Refining a minibinder against a Sesamum Gag-pol polyprotein

The target was a sequence from a Sesamum Gag-pol polyprotein, possibly a single domain of it. Its binding site combined an extended strand near the N-terminus with a neighboring helical surface of mixed polar and nonpolar character. All structures and binding effects described here were computed, and none was measured experimentally.

Target sequence: MAEPISVAIPITPKVDFTDLPKKFSGQFFKRWQQRMKIWLTMKGLLTVIQVIRPEPTDTNPRTAEIEQWTEKDQIGRGAILSALSGTLFDVYCADSYTAKSLWDELA

Starting binder, 90 residues: RKIAMLTVYTNPFIYTKIINGKEVTVHLTDGLVMFEDEDGEPDEDSILPLSFEVVNGKVIRLIILEYDEDDEDDKNIPREEILKLYEKAQ

The two are predicted to dock like this:
């Protein structure tokens, strides 16, 4: 019997958006959510809607963790915004949203 | 539900957590699981994103984003079987 597992290397930095899901225009939100989550997973970005910015401690500045998070957050936020149409883009393009907070507000 | 395929992505997000008062490095590894339909065929409409928190090569938590404990499909996700498949690929 064939073993039902494979290992893949996701497409990493320099992610383009040409294969994004169809823009969400107010209908079929759950379908769009699922397709967007699948897209993020395939690009190595699913964690960006799961994990908040790491907080430094007194003894650990966590510079590498924050840099990794910041890079993924910027790409993930841009992708989610680019997958929104019209009015929703205008509401959520504010700099105060992270990819995670944007995702959570849409839900 | 029977698993048709588990895909695991090898570029994890790496961060620290406090476990038992100690800082521990965690690798958050993303995956996609696909299930079989009623006829035993792969069902591409069933693809479910998930993540594995891994410490020292062992999965400490399986995350299914937006899991709904009242949803029958979510309740039927075979978590132990998924974990066994992941560990087998180690």
């Amino acid at each position: 019997m064939a073993e039902p597992i494979s290992v893949a290397i996701p497409i990493t930095p320099k992610v383009d958006f040409t294969d994004l899901p169809k823009k969400f225009s107010g209908q079929f939100f759950k379908r769009w959510q699922q397709r967007m989550k699948i897209w993020l997973t395939m690009k190595g970005l699913l964690t960006v809607i799961q994990v908040i910015r790491p907080e430094p401690t007194d003894t650990n500045p966590r510079t590498a963790e924050i840099e990794q998070w910041t890079e993924k957050d910027q790409i993930g936020r841009g992708a989610i915004l680019s997958a929104l149409s019209g009015t929703l883009f205008d509401v959520y393009c504010a700099d105060s949203y992270t990819a995670k907070s944007l995702w959570d507000e849409l839900a | 539900r029977k698993i048709a395929m588990l895909t695991v992505y090898t570029n994890p997000f790496i961060y620290t957590k406090i476990i038992n008062g100690k800082e521990v490095t965690v690798h958050l590894t993303d995956g996609l699981v696909m299930f079989e339909d009623e006829d035993g065929e792969p069902d591409e409409d069933s693809i479910l994103p998930l993540s594995f928190e891994v410490v020292n090569g062992k999965v400490i938590r399986l995350i299914i984003l937006e899991y709904d404990e009242d949803d029958e499909d979510d309740k039927n996700i075979p978590r132990e079987e998924i974990l066994k498949l992941y560990e087998k690929a180690q």

The binder's first strand paired with the target's strand, while its other strands and loops lay against the helices. Each candidate was compared with the parent sequence, meaning the best design up to that point.

Computationally, the first candidate, V8L/F13L/L28H, bound more favorably than the starting design. Binder Leu8 kept the backbone hydrogen bonds to target Ser6 and Ala8, and Leu13 took over the phenylalanine's contacts with target Thr47, Val51, Gln68, Trp69 and Lys72. Binder Leu28 had touched only Thr47, whereas His28 also reached Gln50 and Val51, perhaps because a polar ring suited this partly polar patch. Binder Tyr15 also gained packing on Val51, and Asp30 a hydrogen bond to the target's Leu46 backbone. All three edits were carried forward.

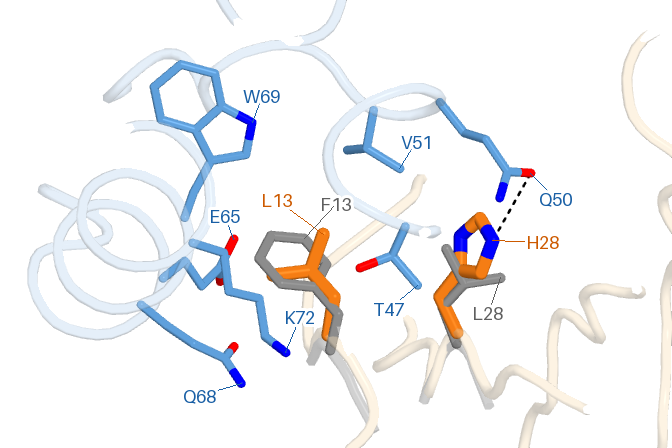
F13L and L28H near target Thr47, Gln50, Val51 and Trp69, with old side chains gray, new ones orange and target residues blue. Each close-up shows one of several predicted models, with close polar atoms joined by dashes; some don't hold up in repeat predictions, and the text doesn't count them.

The reversion L8V was predicted to leave binding about unchanged. Valine made the same backbone bonds to target Ser6 and Ala8, although binder Leu85 lost its packing on target Ile5. The earlier gain therefore probably came from position 13, position 28 or both. Leu8 stayed.

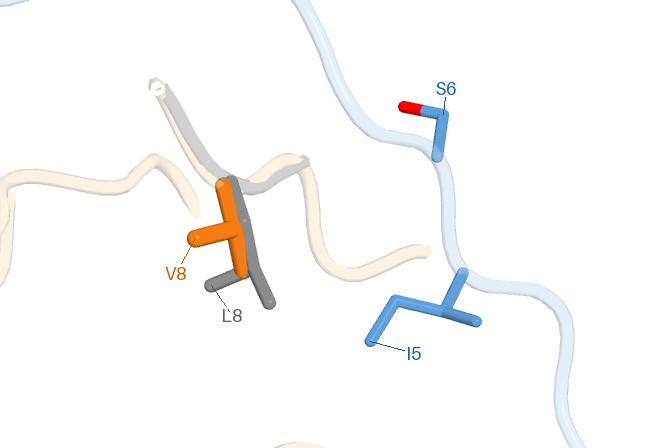
L8V beside target Ile5 and Ser6.

Predicted affinity following K2E/E66Q/A89S turned out lower. Binder position 2 had no steady target contact in either form, and Ser89 touched target Ile5 as alanine had. Binder Glu66, however, had formed a salt bridge with target Lys37 and hydrogen bonds to Gln33 and Trp103, while neutral Gln66 kept only a hydrogen bond to Lys37. The lost charge was a plausible cause, though it was not tested alone.

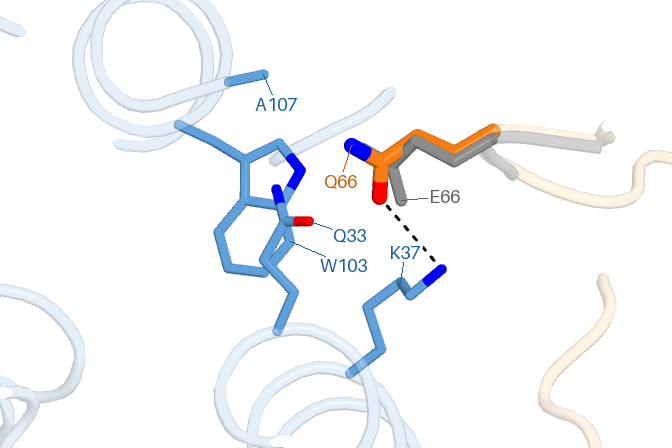
E66Q among target Gln33, Lys37 and Trp103.

In the calculations, the binder carrying I63Y compared very unfavorably with the parent sequence. Binder Ile63, on the fifth strand, had only grazed target Gln50, and the variant could not be placed reliably. So slight a contact did not explain the loss, although a bulky ring may have disturbed the binder's own packing.

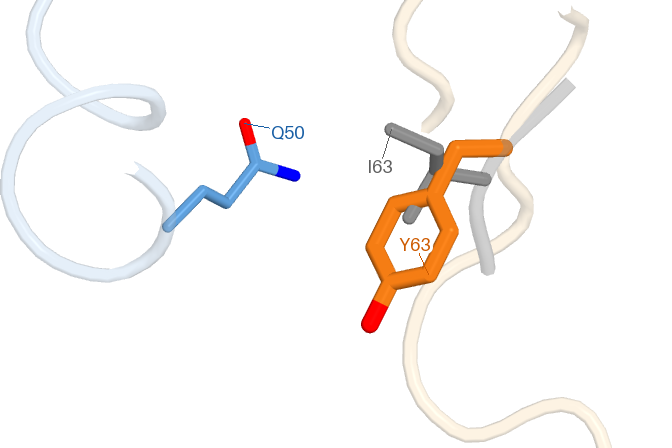
I63Y near target Gln50.

S51Q greatly weakened predicted binding. Binder Ser51, on the fourth strand, had hydrogen-bonded to target Gln50, and its replacement left no dependable model of the complex. Glutamine can also form hydrogen bonds, but its longer side chain may not have fitted the gap.

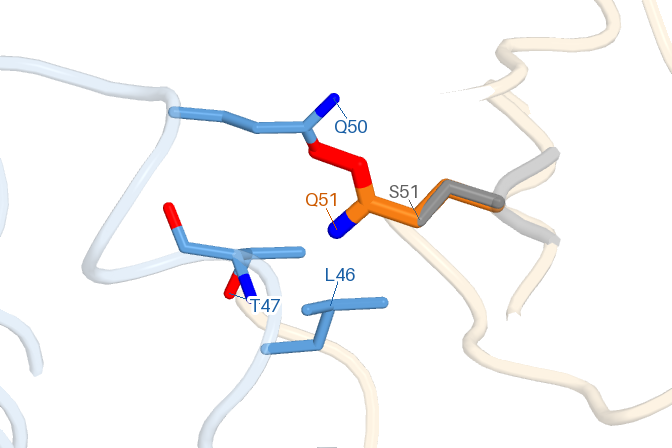
S51Q near target Leu46, Thr47 and Gln50.

Computed affinity following L8F/T10I/L85N was far lower. In the parent sequence, binder Leu8 paired with the target strand, Thr10 lightly brushed target Val7 through Pro10, and Leu85 packed on Ile5. The variant's placement was uncertain. Crowding along the strand or loss of a nonpolar contact could have contributed, but the edits could not be judged separately.

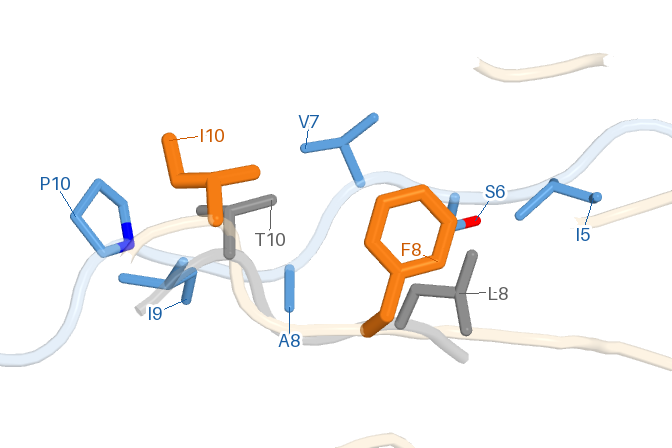
L8F and T10I along target Ile5 through Pro10.

Computationally, the D30L binder fared much worse than the parent sequence. Binder Asp30, on the third strand, had packed on target Leu46 and hydrogen-bonded to the backbone of Leu46 and Thr47. Leucine's side chain cannot accept such bonds, which may explain why no convincing bound arrangement emerged. A nearby nonpolar residue does not necessarily call for a nonpolar partner.

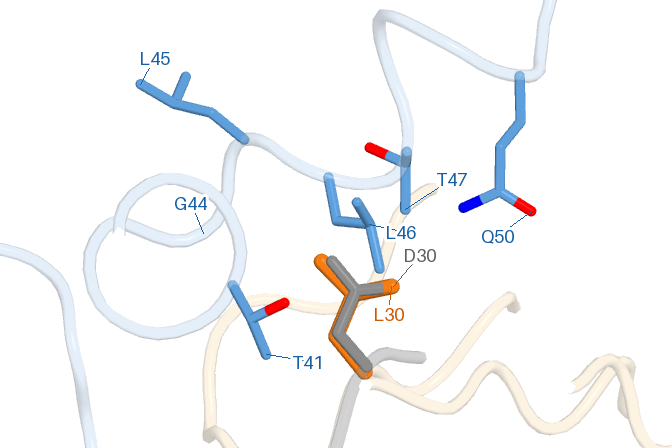
D30L, laid onto the earlier design's pose, near target Leu46 and Thr47.

N11S/L32I/N56E was predicted to weaken binding sharply. Binder Ser11 exchanged asparagine's packing on target Pro10 for hydrogen bonds to Lys72. Binder Ile32 kept leucine's contact with target Thr41 but lost Ile38, and position 56 made no lasting contact either way. Binder Leu6 also lost its backbone pairing with target Ser6. The new bonds apparently did not offset the losses, though no single edit could be blamed.

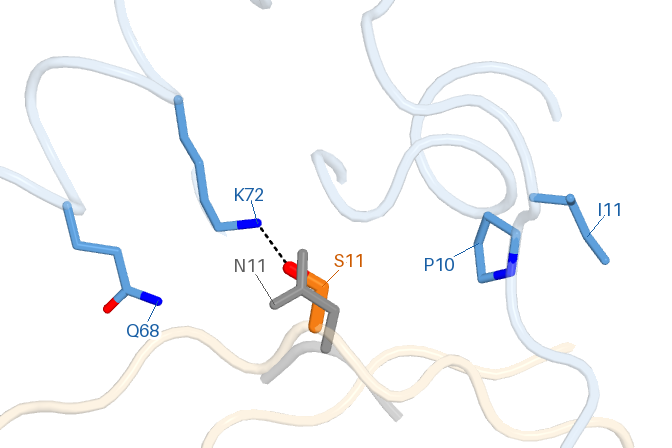
N11S near target Pro10, Gln68 and Lys72.

Modelled affinity following L13M came out lower. On the binder's second strand, methionine retained contact with target Thr47, Gln68 and Lys72 but lost leucine's contacts with Val51 and Trp69. Binder Tyr15 shifted from Val51 to Glu65, Pro12 lost its backbone bond to Gln68, and His28 lost its packing on Gln50. A slender, flexible chain seemed to fill this spot less well than leucine or phenylalanine, both of which had reached Val51 and Trp69.

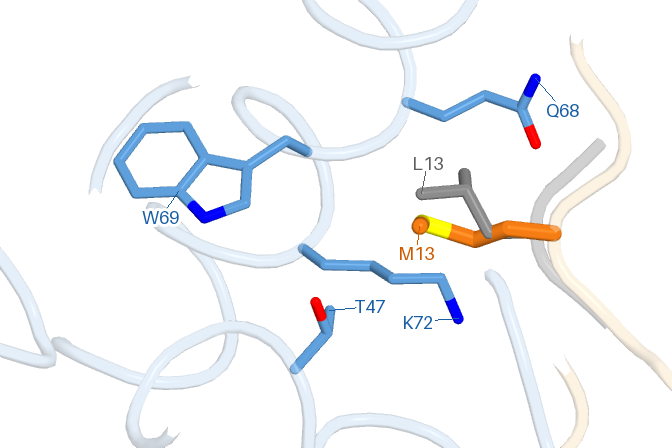
L13M near target Thr47, Gln68, Trp69 and Lys72, with the old binder laid onto the new pose.

The binder carrying P49R was computed to bind far less favorably than the parent sequence. Binder Pro49 had rested against target Lys37 and Ile38, and the variant found no well-defined position. Arginine would put a long, positively charged chain beside a lysine while removing proline's backbone constraint, and either could have been costly.

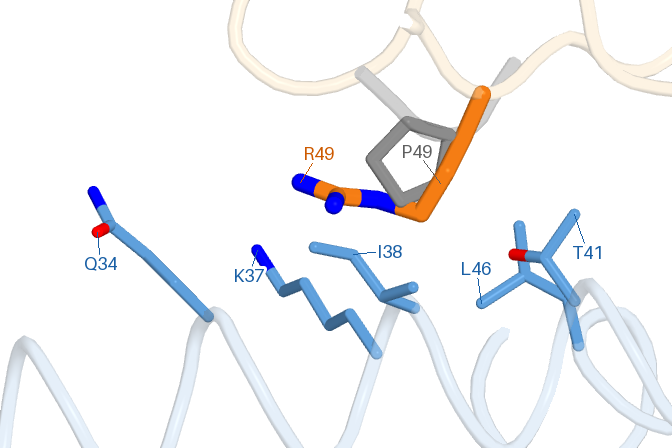
P49R near target Gln34, Lys37 and Ile38.

L6F strengthened predicted binding. Binder Phe6 preserved leucine's backbone bonds to target Pro4 and Ser6, and binder Lys88 gained packing on target Ile5. The ring may have helped settle the binder's second helix against the target strand, but it showed no new contact of its own to explain the gain. The edit joined the parent sequence.

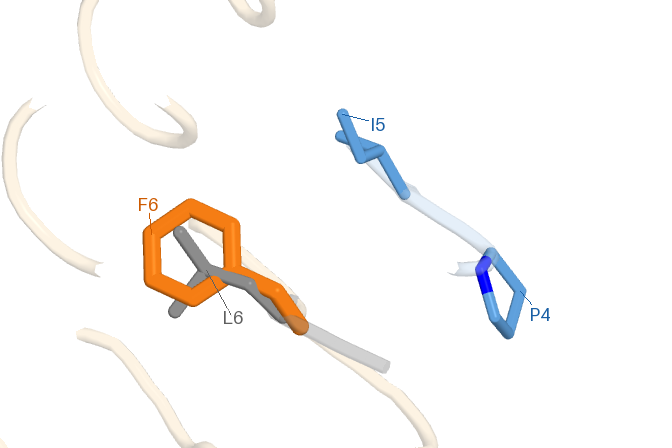
L6F beside target Pro4 and Ile5.

Predicted affinity following D68S was lower. Neither residue at this binder loop position touched the target steadily, but nearby Glu66 lost its hydrogen bond to target Trp103. The aspartate may have acted indirectly, by shaping the loop or adding negative charge near the target's lysines.

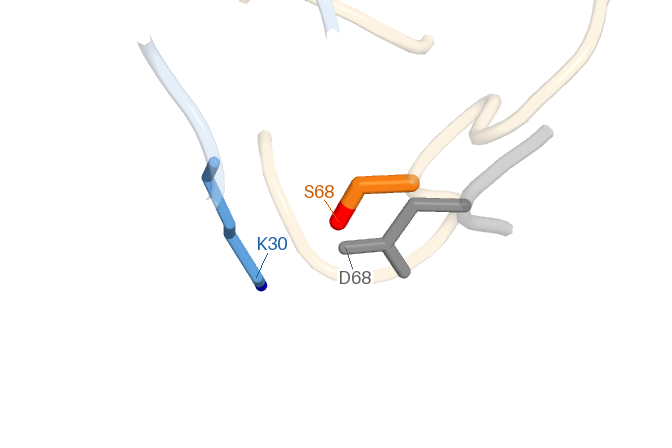
D68S near target Lys30.

Computationally, the binder carrying T10L compared favorably with the parent sequence. Binder Leu10, just past the first strand, kept the packing on target Val7 and the backbone pairing with Ala8, giving up threonine's additional hydrogen bond to the Ala8 backbone. Binder Thr7 gained packing on target Ser6. A larger nonpolar side chain probably suited this nonpolar stretch, although isoleucine, tried only within a much poorer triple edit, could not be assumed to do the same. Leu10 was carried forward.

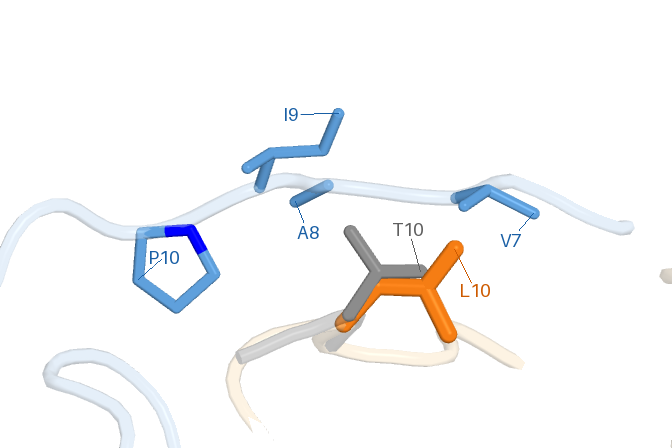
T10L beside target Val7, Ala8, Ile9 and Pro10.

L8T was predicted to weaken binding. Binder Thr8 lost leucine's backbone bonds to target Ser6 and Ala8, and the pairing also came undone at binder Phe6 and Thr7. New hydrogen bonds from binder Asn11 to target Lys72 and from Glu66 to Gln33 did not compensate. Since similarly shaped valine had been tolerated earlier, threonine's polarity was the likelier problem.

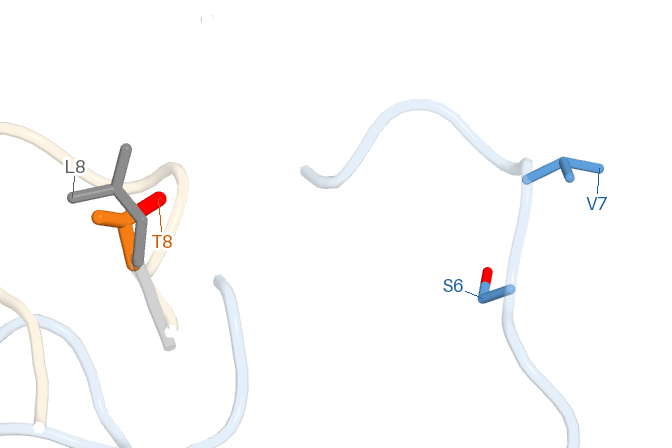
L8T beside target Ser6 and Val7.

Computed affinity following F6H/L48N/P49L fell steeply. Binder Phe6 had paired with the target strand, Leu48 had made only glancing contact with target Gln34, and Pro49 had packed on Lys37 and Ile38. No trustworthy complex was obtained. This was another large loss involving Pro49, now without an added charge at that position, but the two accompanying edits left the cause open.

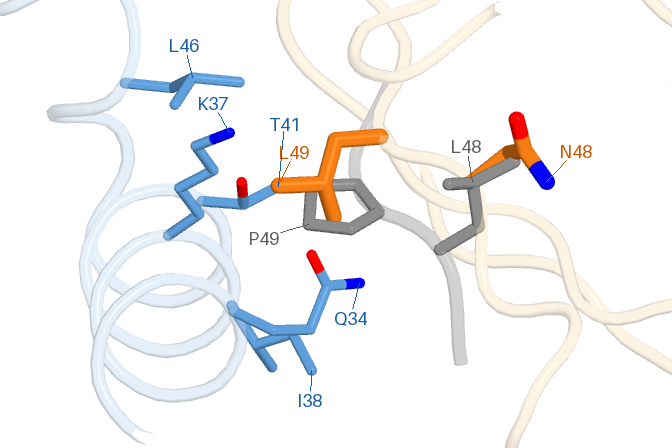
P49L and L48N near target Gln34, Lys37 and Ile38.

In the calculations, the P12D binder bound less favorably than the parent sequence. Binder Asp12 kept proline's backbone bond to target Gln68. Elsewhere, binder Glu66 gained a hydrogen bond to target Gln33, while Leu32 lost its packing on Met42. The local contacts did not account for the result, though proline's rigidity may have helped hold the loop.

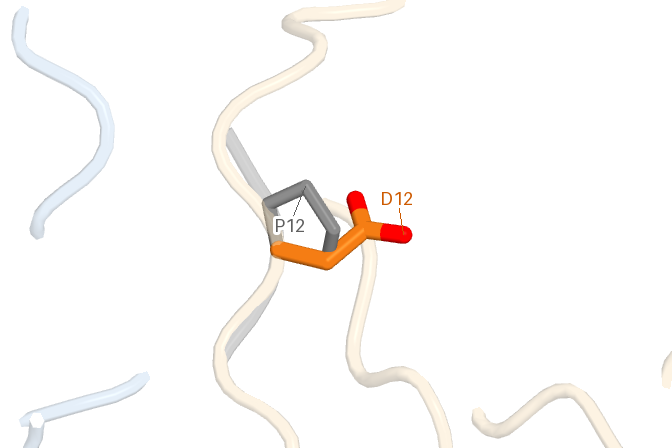
P12D, with no target residue close enough to be drawn.

The best design overall was the T10L candidate, which carried L6F/V8L/T10L/F13L/L28H. It was predicted to bind far better than the starting design, with a confidently modelled interface.

Final binder: RKIAMFTLYLNPLIYTKIINGKEVTVHHTDGLVMFEDEDGEPDEDSILPLSFEVVNGKVIRLIILEYDEDDEDDKNIPREEILKLYEKAQ

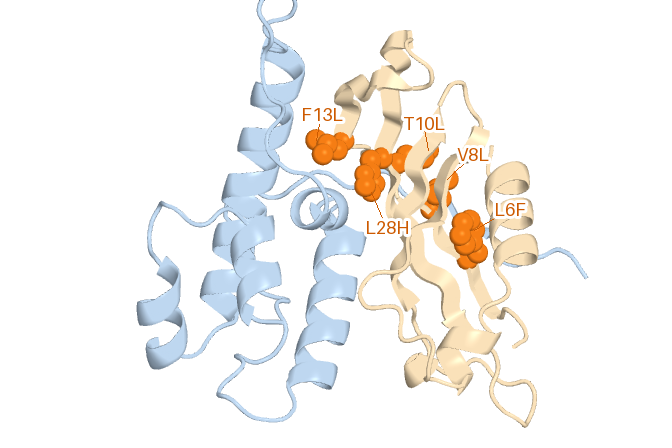
The final complex, with the target pale blue, the binder pale orange and side chains that differ from the start as orange spheres.

For this target, the predictions favored unbroken backbone pairing with target Pro4, Ser6 and Ala8, supported by nonpolar binder side chains: phenylalanine at 6, leucine or valine at 8, and leucine at 10. On the helical surface, they favored Leu13 against target Val51 and Trp69, together with His28 beside Thr47 and Gln50. Binder Tyr9, Leu32 and Pro49 supplied packing across target Lys37, Ile38, Thr41 and Met42.

The favored polar anchors were binder Asp30 at the target's Leu46 backbone, a small Ser51 at Gln50 and, less certainly, a negatively charged Glu66 at Lys37. Binder Thr16, never varied, bonded to target Arg62 and Glu65. The predictions argued against longer or bulkier replacements at binder positions 49, 51 and 63, threonine at 8, methionine at 13 and leucine at 30. They also favored keeping Pro12 and Asp68, whose side chains seemed to matter without gripping the target directly.